# Mutations in a minibinder against an Fe-S metabolism associated protein

The binder covers a largely helical surface of the Fe-S metabolism associated domain-containing protein from Pasteurellaceae. Aromatic and aliphatic side chains lie among several arginines, beside a loop with exposed backbone groups. All structures and binding effects here are computed predictions, not measurements.

Target sequence: MTFTEIQQLFVQAQTWEQRYRQLILLAKQLEKPDDETLANTPLIEGCESRLWFKLDGDRCIAYSDARILNGILFIIKTVLSETPTTQRSSLKITPLLQQLKIDQRLSETRLNGLKKIEQLIQNA

Starting binder, 67 residues: QRPLTEEENLEEDILALIGFFEKYGYLSEAIKFYLENRPGKTKAKFRDEFFDFLMELYVEVTEKLQQ

Predicted structure:
Amino acid sequence: MTFTEIQQLFVQAQTWEQRYRQLILLAKQLEKPDDETLANTPLIEGCESRLWFKLDGDRCIAYSDARILNGILFIIKTVLSETPTTQRSSLKITPLLQQLKIDQRLSETRLNGLKKIEQLIQNA
Amino acid sequence: QRPLTEEENLEEDILALIGFFEKYGYLSEAIKFYLENRPGKTKAKFRDEFFDFLMELYVEVTEKLQQ
């Protein structure tokens, strides 16, 4: 699935309920890492949900115990797969969420967790 | 009309979902989740879990209504 296809799903979702429905459906497409991989992946601090993230070259590990966050992580992984390594420093998650109109229904701790992922991407 | 905070938006969304479930006969599932999962959690942690549960229920219910 491409980011353009994801954008079309959220353009067609004209209510916040429909947009978050798409997040739940996308969450089902996020591959869960095996237990050994999760045990070796640090948790992002400051999020009430468990949020695993690690980016090492082309290898990205992203997972959460929260379904809505898994939908967002699927979107982030898709954008990363389409982003040249030289352009990672300009990738911004908050404008991405605003473009899809899913930023105003996330708790502060979840937004803080996603901001830390943004920083890890930009420093990778 | 002033912008709502993220907390206010989330709380309004929870109330809207509760209203939807009251109308369509799923309020008891929401109440059961609340009673079973509220104890022992911070307000922020429970609010996130409750919203996630309500959205999952909303997806199930709306899929059934489209059949």
């Amino acid at each position: 699935m491409t980011f353009t296809e994801i954008q079309q799903l959220f353009v067609q979702a004209q209510t916040w309920e429909q947009r978050y429905r798409q997040l739940i459906l996308l969450a089902k497409q996020l591959e869960k890492p095996d237990d050994e991989t999760l045990a070796n992946t640090p948790l992002i601090e400051g999020c009430e949900s468990r949020l695993w993230f690690k980016l090492d070259g082309d290898r990205c590990i992203a997972y959460s115990d929260a379904r809505i966050l898994n939908g967002i992580l699927f979107i982030i992984k898709t954008v990363l797969s389409e982003t040249p390594t030289t352009q990672r420093s300009s990738l911004k998650i908050t404008p991405l969420l605003q473009q899809l109109k899913i930023d105003q229904r996330l708790s502060e701790t979840r937004l803080n967790g996603l901001k830390k992922i943004e920083q890890l991407i930009q420093n990778a | 009309q002033r912008p709502l905070t993220e907390e206010e938006n989330l709380e309004e969304d929870i109330l809207a979902l509760i209203g939807f479930f009251e109308k369509y006969g799923y309020l008891s599932e929401a109440i059961k989740f609340y009673l079973e999962n509220r104890p022992g959690k911070t307000k922020a942690k429970f609010r996130d879990e409750f919203f996630d549960f309500l959205m999952e229920l909303y997806v199930e219910v709306t899929e059934k209504l489209q059949q």

Each trial mutates the running best, initially this starting design, and is ranked against it.

## Trial 1: E6N

Binder Glu6, in helix 1, only grazes target Gln104, Leu106 and Leu111. E6N is predicted to render the binder far more potent at binding the target. Asn6 hydrogen-bonds to the backbone of target Asp103 and Leu106 and rests against Gln104. A short, neutral amide can both donate and accept hydrogen bonds, which probably suits this loop. E6N is carried forward.

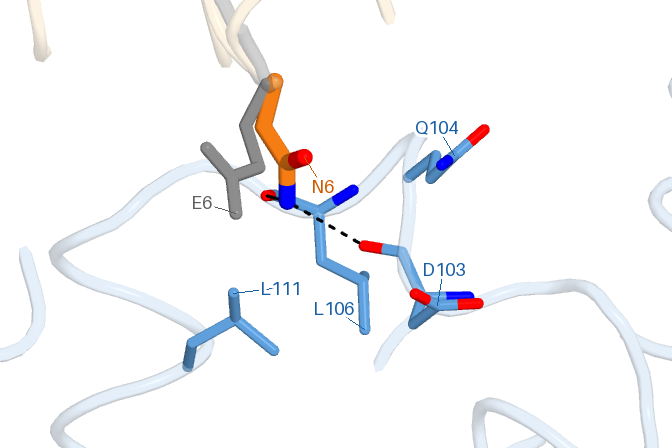
E6N beside target Asp103, Gln104, Leu106 and Leu111, with the old side chain gray, the new one orange and target residues blue. Dashes in these pictures mark polar contacts in a single prediction; some don't hold up in repeat predictions, and the text doesn't count them.

## Trial 2: D13V + D52P

Binder Asp13 in helix 1 forms a salt bridge with target Arg105, as Asp52 in helix 3 does with target Arg110. Carrying D13V + D52P, the binder is expected to bind far worse than the running best. No reliable bound arrangement emerges. Proline may disrupt helix 3 as well as removing a charge pair, but neither mutation is tested alone.

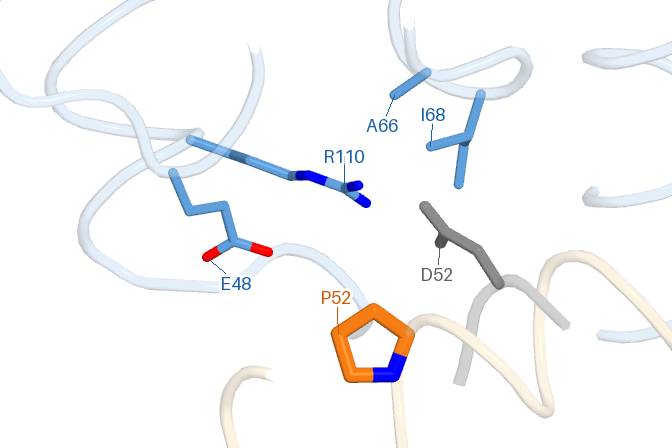
D52P with target Glu48, Ala66, Ile68 and Arg110.

## Trial 3: D48L

Binder Asp48, in helix 3, hydrogen-bonds to target Ser107 and forms a salt bridge with Arg110. For the D48L variant, predicted binding strength shrinks sharply. Leu48 still touches both residues but can make neither polar interaction, suggesting that filling the space is not enough.

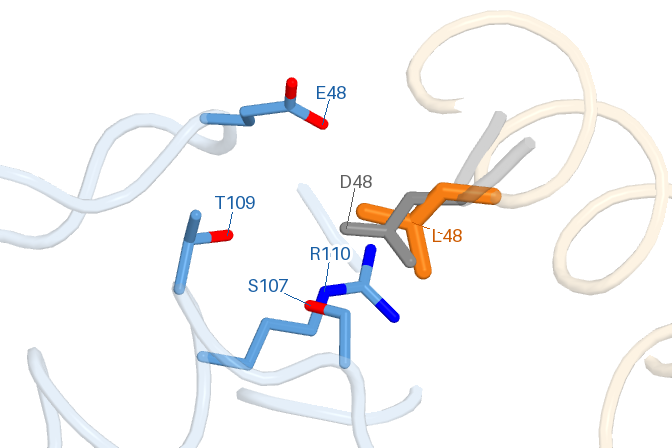
D48L with target Glu48, Ser107, Thr109 and Arg110.

## Trial 4: D48N + V59W

Binder Asp48 engages target Ser107 and Arg110, while Val59, further along helix 3, lies against target Tyr20 and Arg21. Introduced into the running best, D48N + V59W produces a large computed loss in binding. Asn48 hydrogen-bonds to target Glu48 and Ser107 but lacks the salt bridge. Trp59 contacts target Glu17, Gln18 and Arg21 and bonds to the Glu17 backbone, while binder Thr62 loses its hydrogen bond to Arg21. Lost charge, added bulk or both could be responsible.

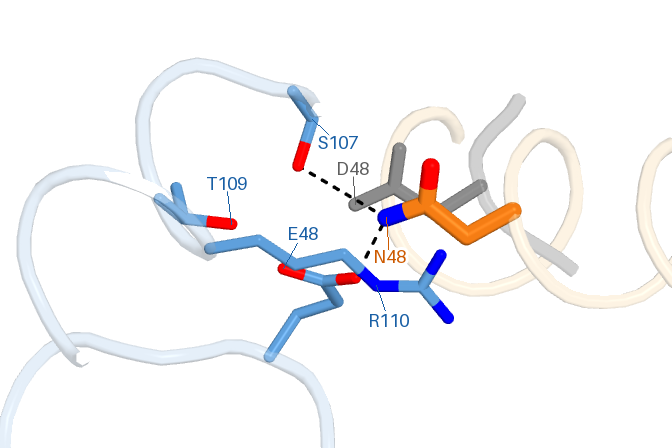
D48N with target Glu48, Ser107, Thr109 and Arg110.

## Trial 5: N6K

Binder Asn6 bonds to the target backbone at Asp103 and Leu106. Consider N6K, which is predicted to worsen binding greatly. Lys6 lies against target Glu108 and Leu111 instead, probably because it is too long to reproduce the backbone hydrogen bonds.

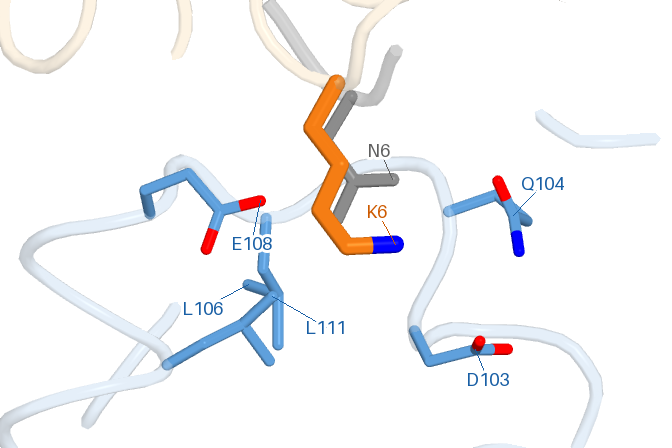
N6K with target Asp103, Leu106, Glu108 and Leu111.

## Trial 6: N6Y + D52N

Binder Asn6 holds the target loop, and binder Asp52 pairs with target Arg110. N6Y + D52N is expected to render the binder far less potent than the running best. The binder cannot be placed with confidence, so its new contacts are unknown. Losing either the small amide or the negative charge could contribute.

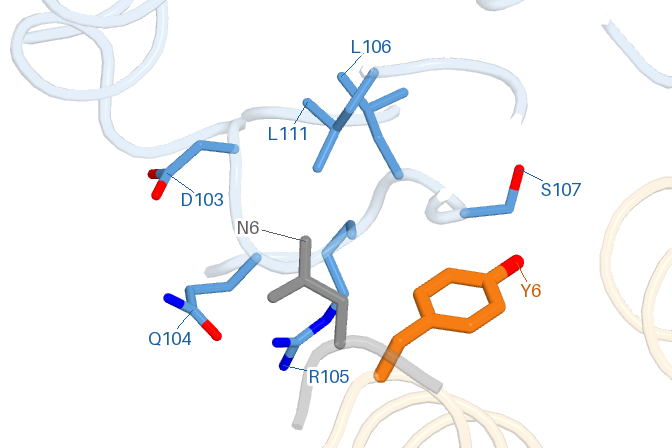
N6Y with target Asp103 through Ser107 and Leu111.

## Trial 7: D13K + E63V

Binder Asp13 forms a salt bridge with target Arg105, and Glu63 in helix 3 forms another with target Arg21. Carrying D13K + E63V, the binder is modelled to bind far worse. Lys13 touches target Trp16 and Arg105, bringing two positive charges together, while Val63 scarcely reaches Arg21. Repulsion is a plausible cause, though the two mutations cannot be separated.

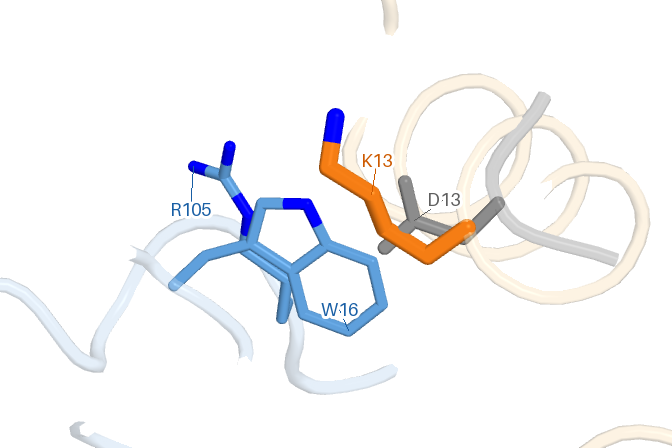
D13K with target Trp16 and Arg105.

## Trial 8: T62S

Binder Thr62, in helix 3, hydrogen-bonds to target Arg21. For the T62S variant, predicted binding strength persists at about the same level. Ser62 makes little contact with Arg21, so that bond appears to contribute little. The running best keeps threonine.

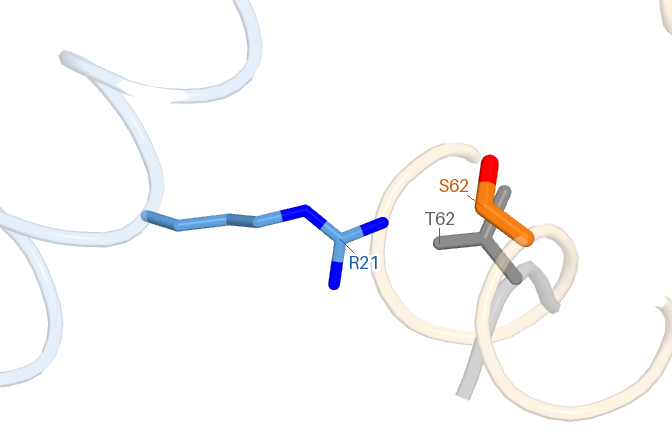
T62S with target Arg21.

## Trial 9: V59I

Binder Val59 sits against target Tyr20 and Arg21. Introduced into the running best, V59I produces essentially no net change in computed binding. Ile59 touches the same pair, suggesting room for an extra carbon but no reward for it. Valine stays.

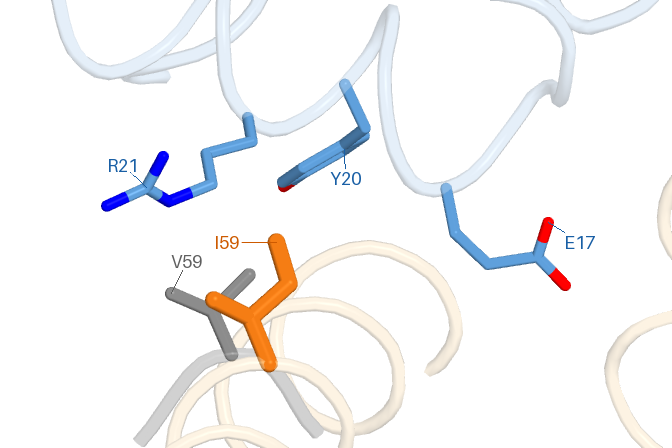
V59I with target Glu17, Tyr20 and Arg21.

## Trial 10: L10Y

Binder Leu10, in helix 1, rests on target Arg105 and Ser107. Consider L10Y, which is expected to worsen binding substantially. Tyr10 keeps both contacts, adds target Leu106 and hydrogen-bonds to Arg110. These contacts do not explain the loss, although the ring may be awkwardly large beside the loop.

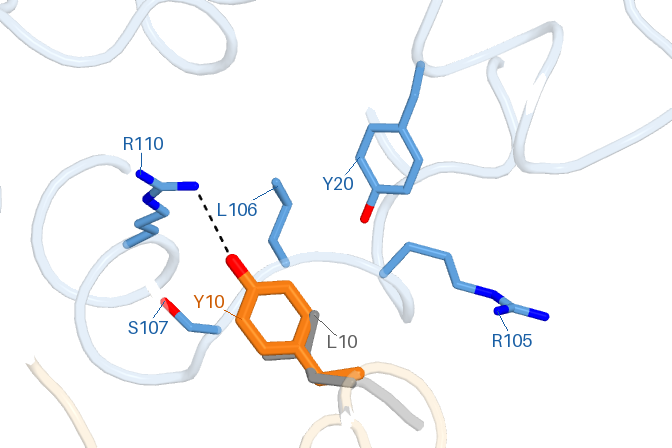
L10Y with target Arg105, Leu106, Ser107 and Arg110.

## Trial 11: N6M

Binder Asn6 touches target Gln104 and bonds to the backbone on either side. N6M is predicted to leave the binder far less potent. Met6 contacts only target Leu111. As with lysine, side-chain packing seems a poor substitute for the amide's hydrogen bonds.

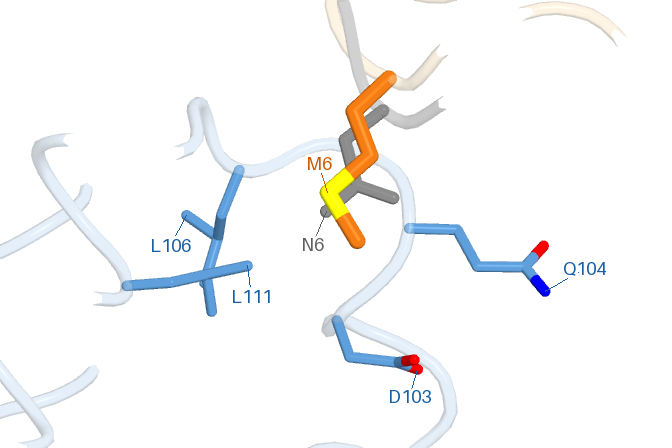
N6M with target Asp103, Gln104, Leu106 and Leu111.

## Trial 12: D48Y

Binder Asp48 offers its carboxylate to target Ser107 and Arg110. Carrying D48Y, the binder is computed to bind far worse. Tyr48 lies against target Leu106, Ser107 and Arg110 and bonds to the Ser107 backbone, while binder Glu7 loses its hydrogen bond to the backbone of target Glu108. Leucine, asparagine and tyrosine all forfeit the Arg110 salt bridge, their likely shared weakness.

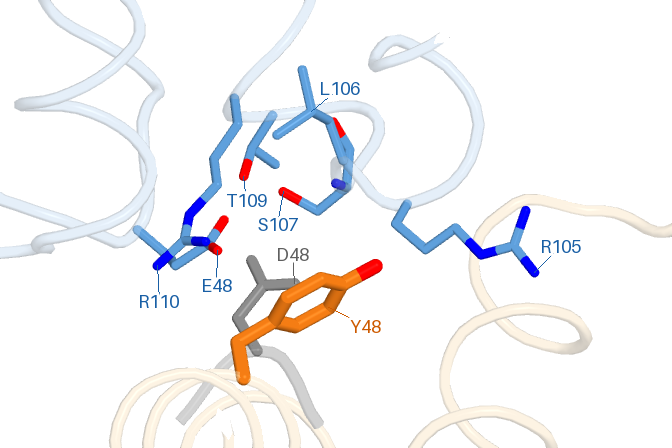
D48Y with target Leu106, Ser107 and Arg110.

## Trial 13: E56D

Binder Glu56, in helix 3, forms a salt bridge with target Arg67. For the E56D variant, predicted binding strength grows. Asp56 keeps the bridge, and binder Phe51, Asp52 and Met55 gain contacts with target Tyr20, Ile68 and Ile24, respectively. The shorter side chain may let the helix settle more snugly. E56D joins E6N in the running best.

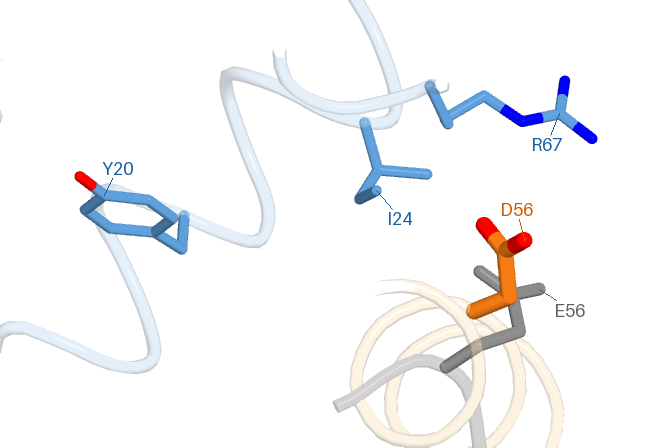
E56D with target Tyr20, Ile24 and Arg67.

## Trial 14: K45R

Binder Lys45, in helix 3, touches target Glu48. Introduced into the running best, K45R produces a predicted loss in binding. Arg45 has the same charge and partner, so the contacts leave this result unexplained. Lysine stays.

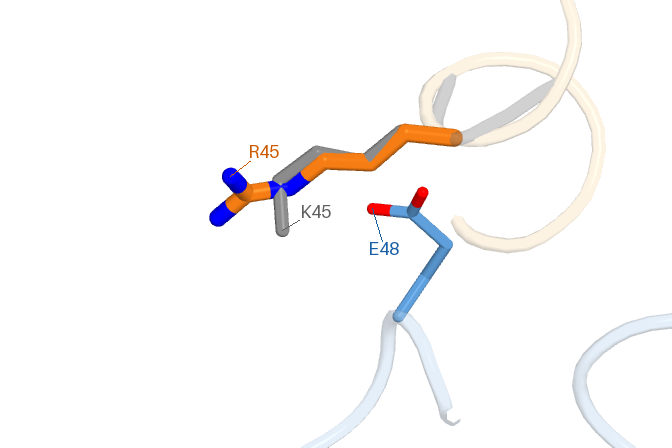
K45R with target Glu48.

## Trial 15: L10I + D13A

Binder Leu10 touches target Arg105 and Ser107, while binder Asp13 touches target Trp16 and pairs with Arg105. Consider L10I + D13A, which is modelled to improve binding. Ile10 adds target Leu106 to its contacts, and Ala13 retains only Trp16. Binder Phe51 and Tyr58 now reach target Arg105 and Arg21, respectively. Better packing may outweigh the salt bridges lost at binder positions 13 and 63, but neither mutation can be credited alone. Both are carried forward.

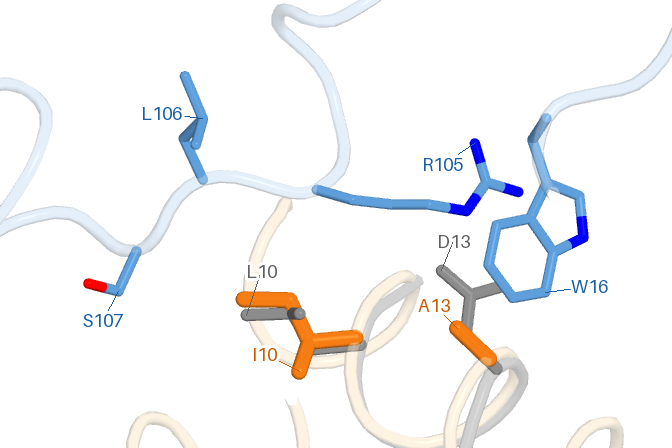
L10I + D13A with target Trp16, Arg105, Leu106 and Ser107.

## Trial 16: F51R

Binder Phe51, in helix 3, nestles among target Trp16, Tyr20, Ile68 and Arg105. F51R is expected to render the binder far less potent. Arg51 gives up that packing, bonds to the Arg105 backbone and approaches target Arg110. A positive charge probably fits badly in a hydrophobic patch bordered by arginines.

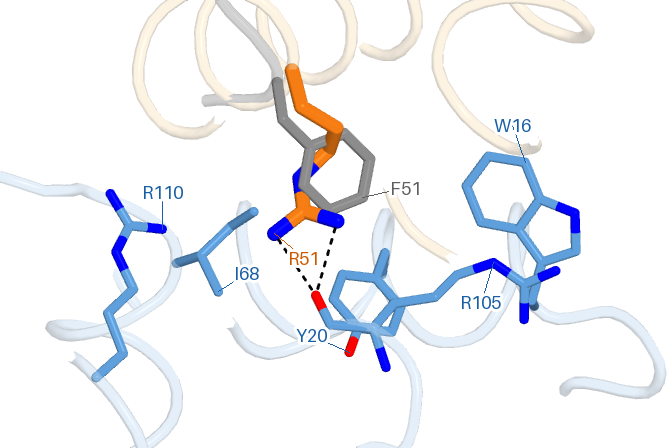
F51R with target Trp16, Tyr20, Ile68, Arg105 and Arg110.

## Trial 17: F51L

The ring of binder Phe51 spans target Trp16, Tyr20, Ile68 and Arg105. Carrying F51L, the binder is predicted to bind much like the running best. Leu51 touches only Ile68, whose backbone gains a hydrogen bond with binder Asp52. Nonpolar character may matter more here than the ring itself. Phenylalanine stays.

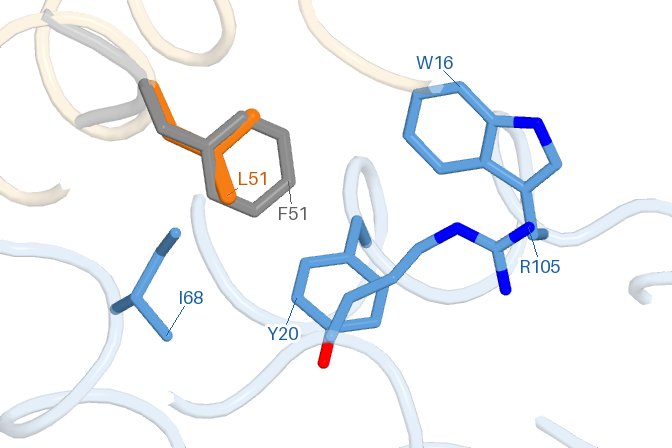
F51L with target Trp16, Tyr20, Ile68 and Arg105.

## Trial 18: D56A

Binder Asp56 lies against target Arg67 and forms a salt bridge with it. For the D56A variant, computed binding strength remains about the same. Ala56 still touches Arg67, while binder Asp52 gains contact with target Ala66 and a hydrogen bond to the Arg67 backbone. Shortness may count for more than charge at position 56, or the new contacts may compensate. Aspartate stays.

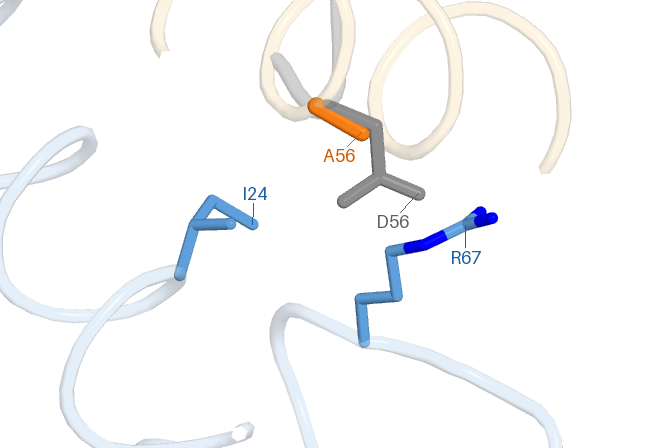
D56A with target Ile24 and Arg67.

## E6N + L10I + D13A + E56D

The overall best design comes from trial 15 and carries these four mutations. It is predicted to bind far better than the start, with a confidently modelled interface.

Final binder: QRPLTNEENIEEAILALIGFFEKYGYLSEAIKFYLENRPGKTKAKFRDEFFDFLMDLYVEVTEKLQQ

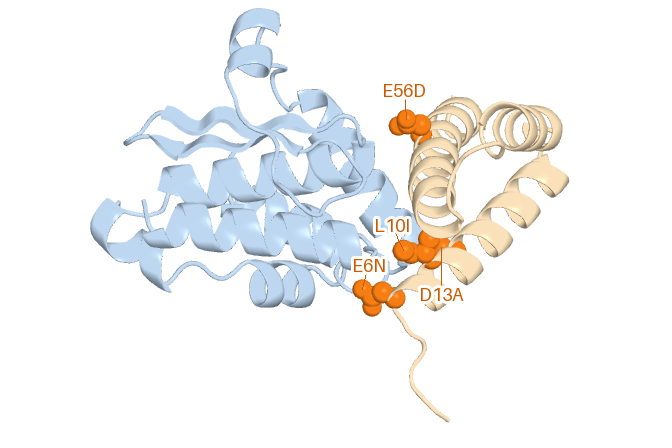
The final complex, with the target pale blue, the binder pale orange and side chains that differ from the start as orange spheres.

## What this target wants from a binder

In binder helix 1, the predictions favor asparagine at position 6, where it bonds to the backbone of target Asp103 and Leu106. They also favor isoleucine at 10 together with alanine at 13, against the target loop and Trp16.

In helix 3, they favor aspartate at 48, facing target Ser107 and Arg110, a hydrophobic phenylalanine or leucine at 51, and a short aspartate or alanine at 56. Lysine is preferred to arginine at 45. Binder Asp52 seems worth keeping for its pairing with target Arg110, although it changes only in double mutants. Positions 59 and 62 tolerate the conservative substitutions tried.

The predictions disfavor long side chains at binder position 6, tyrosine at 10, loss of charge at 48 and arginine at 51. Paired mutations also caution, less firmly, against lysine at 13 and proline within helix 3.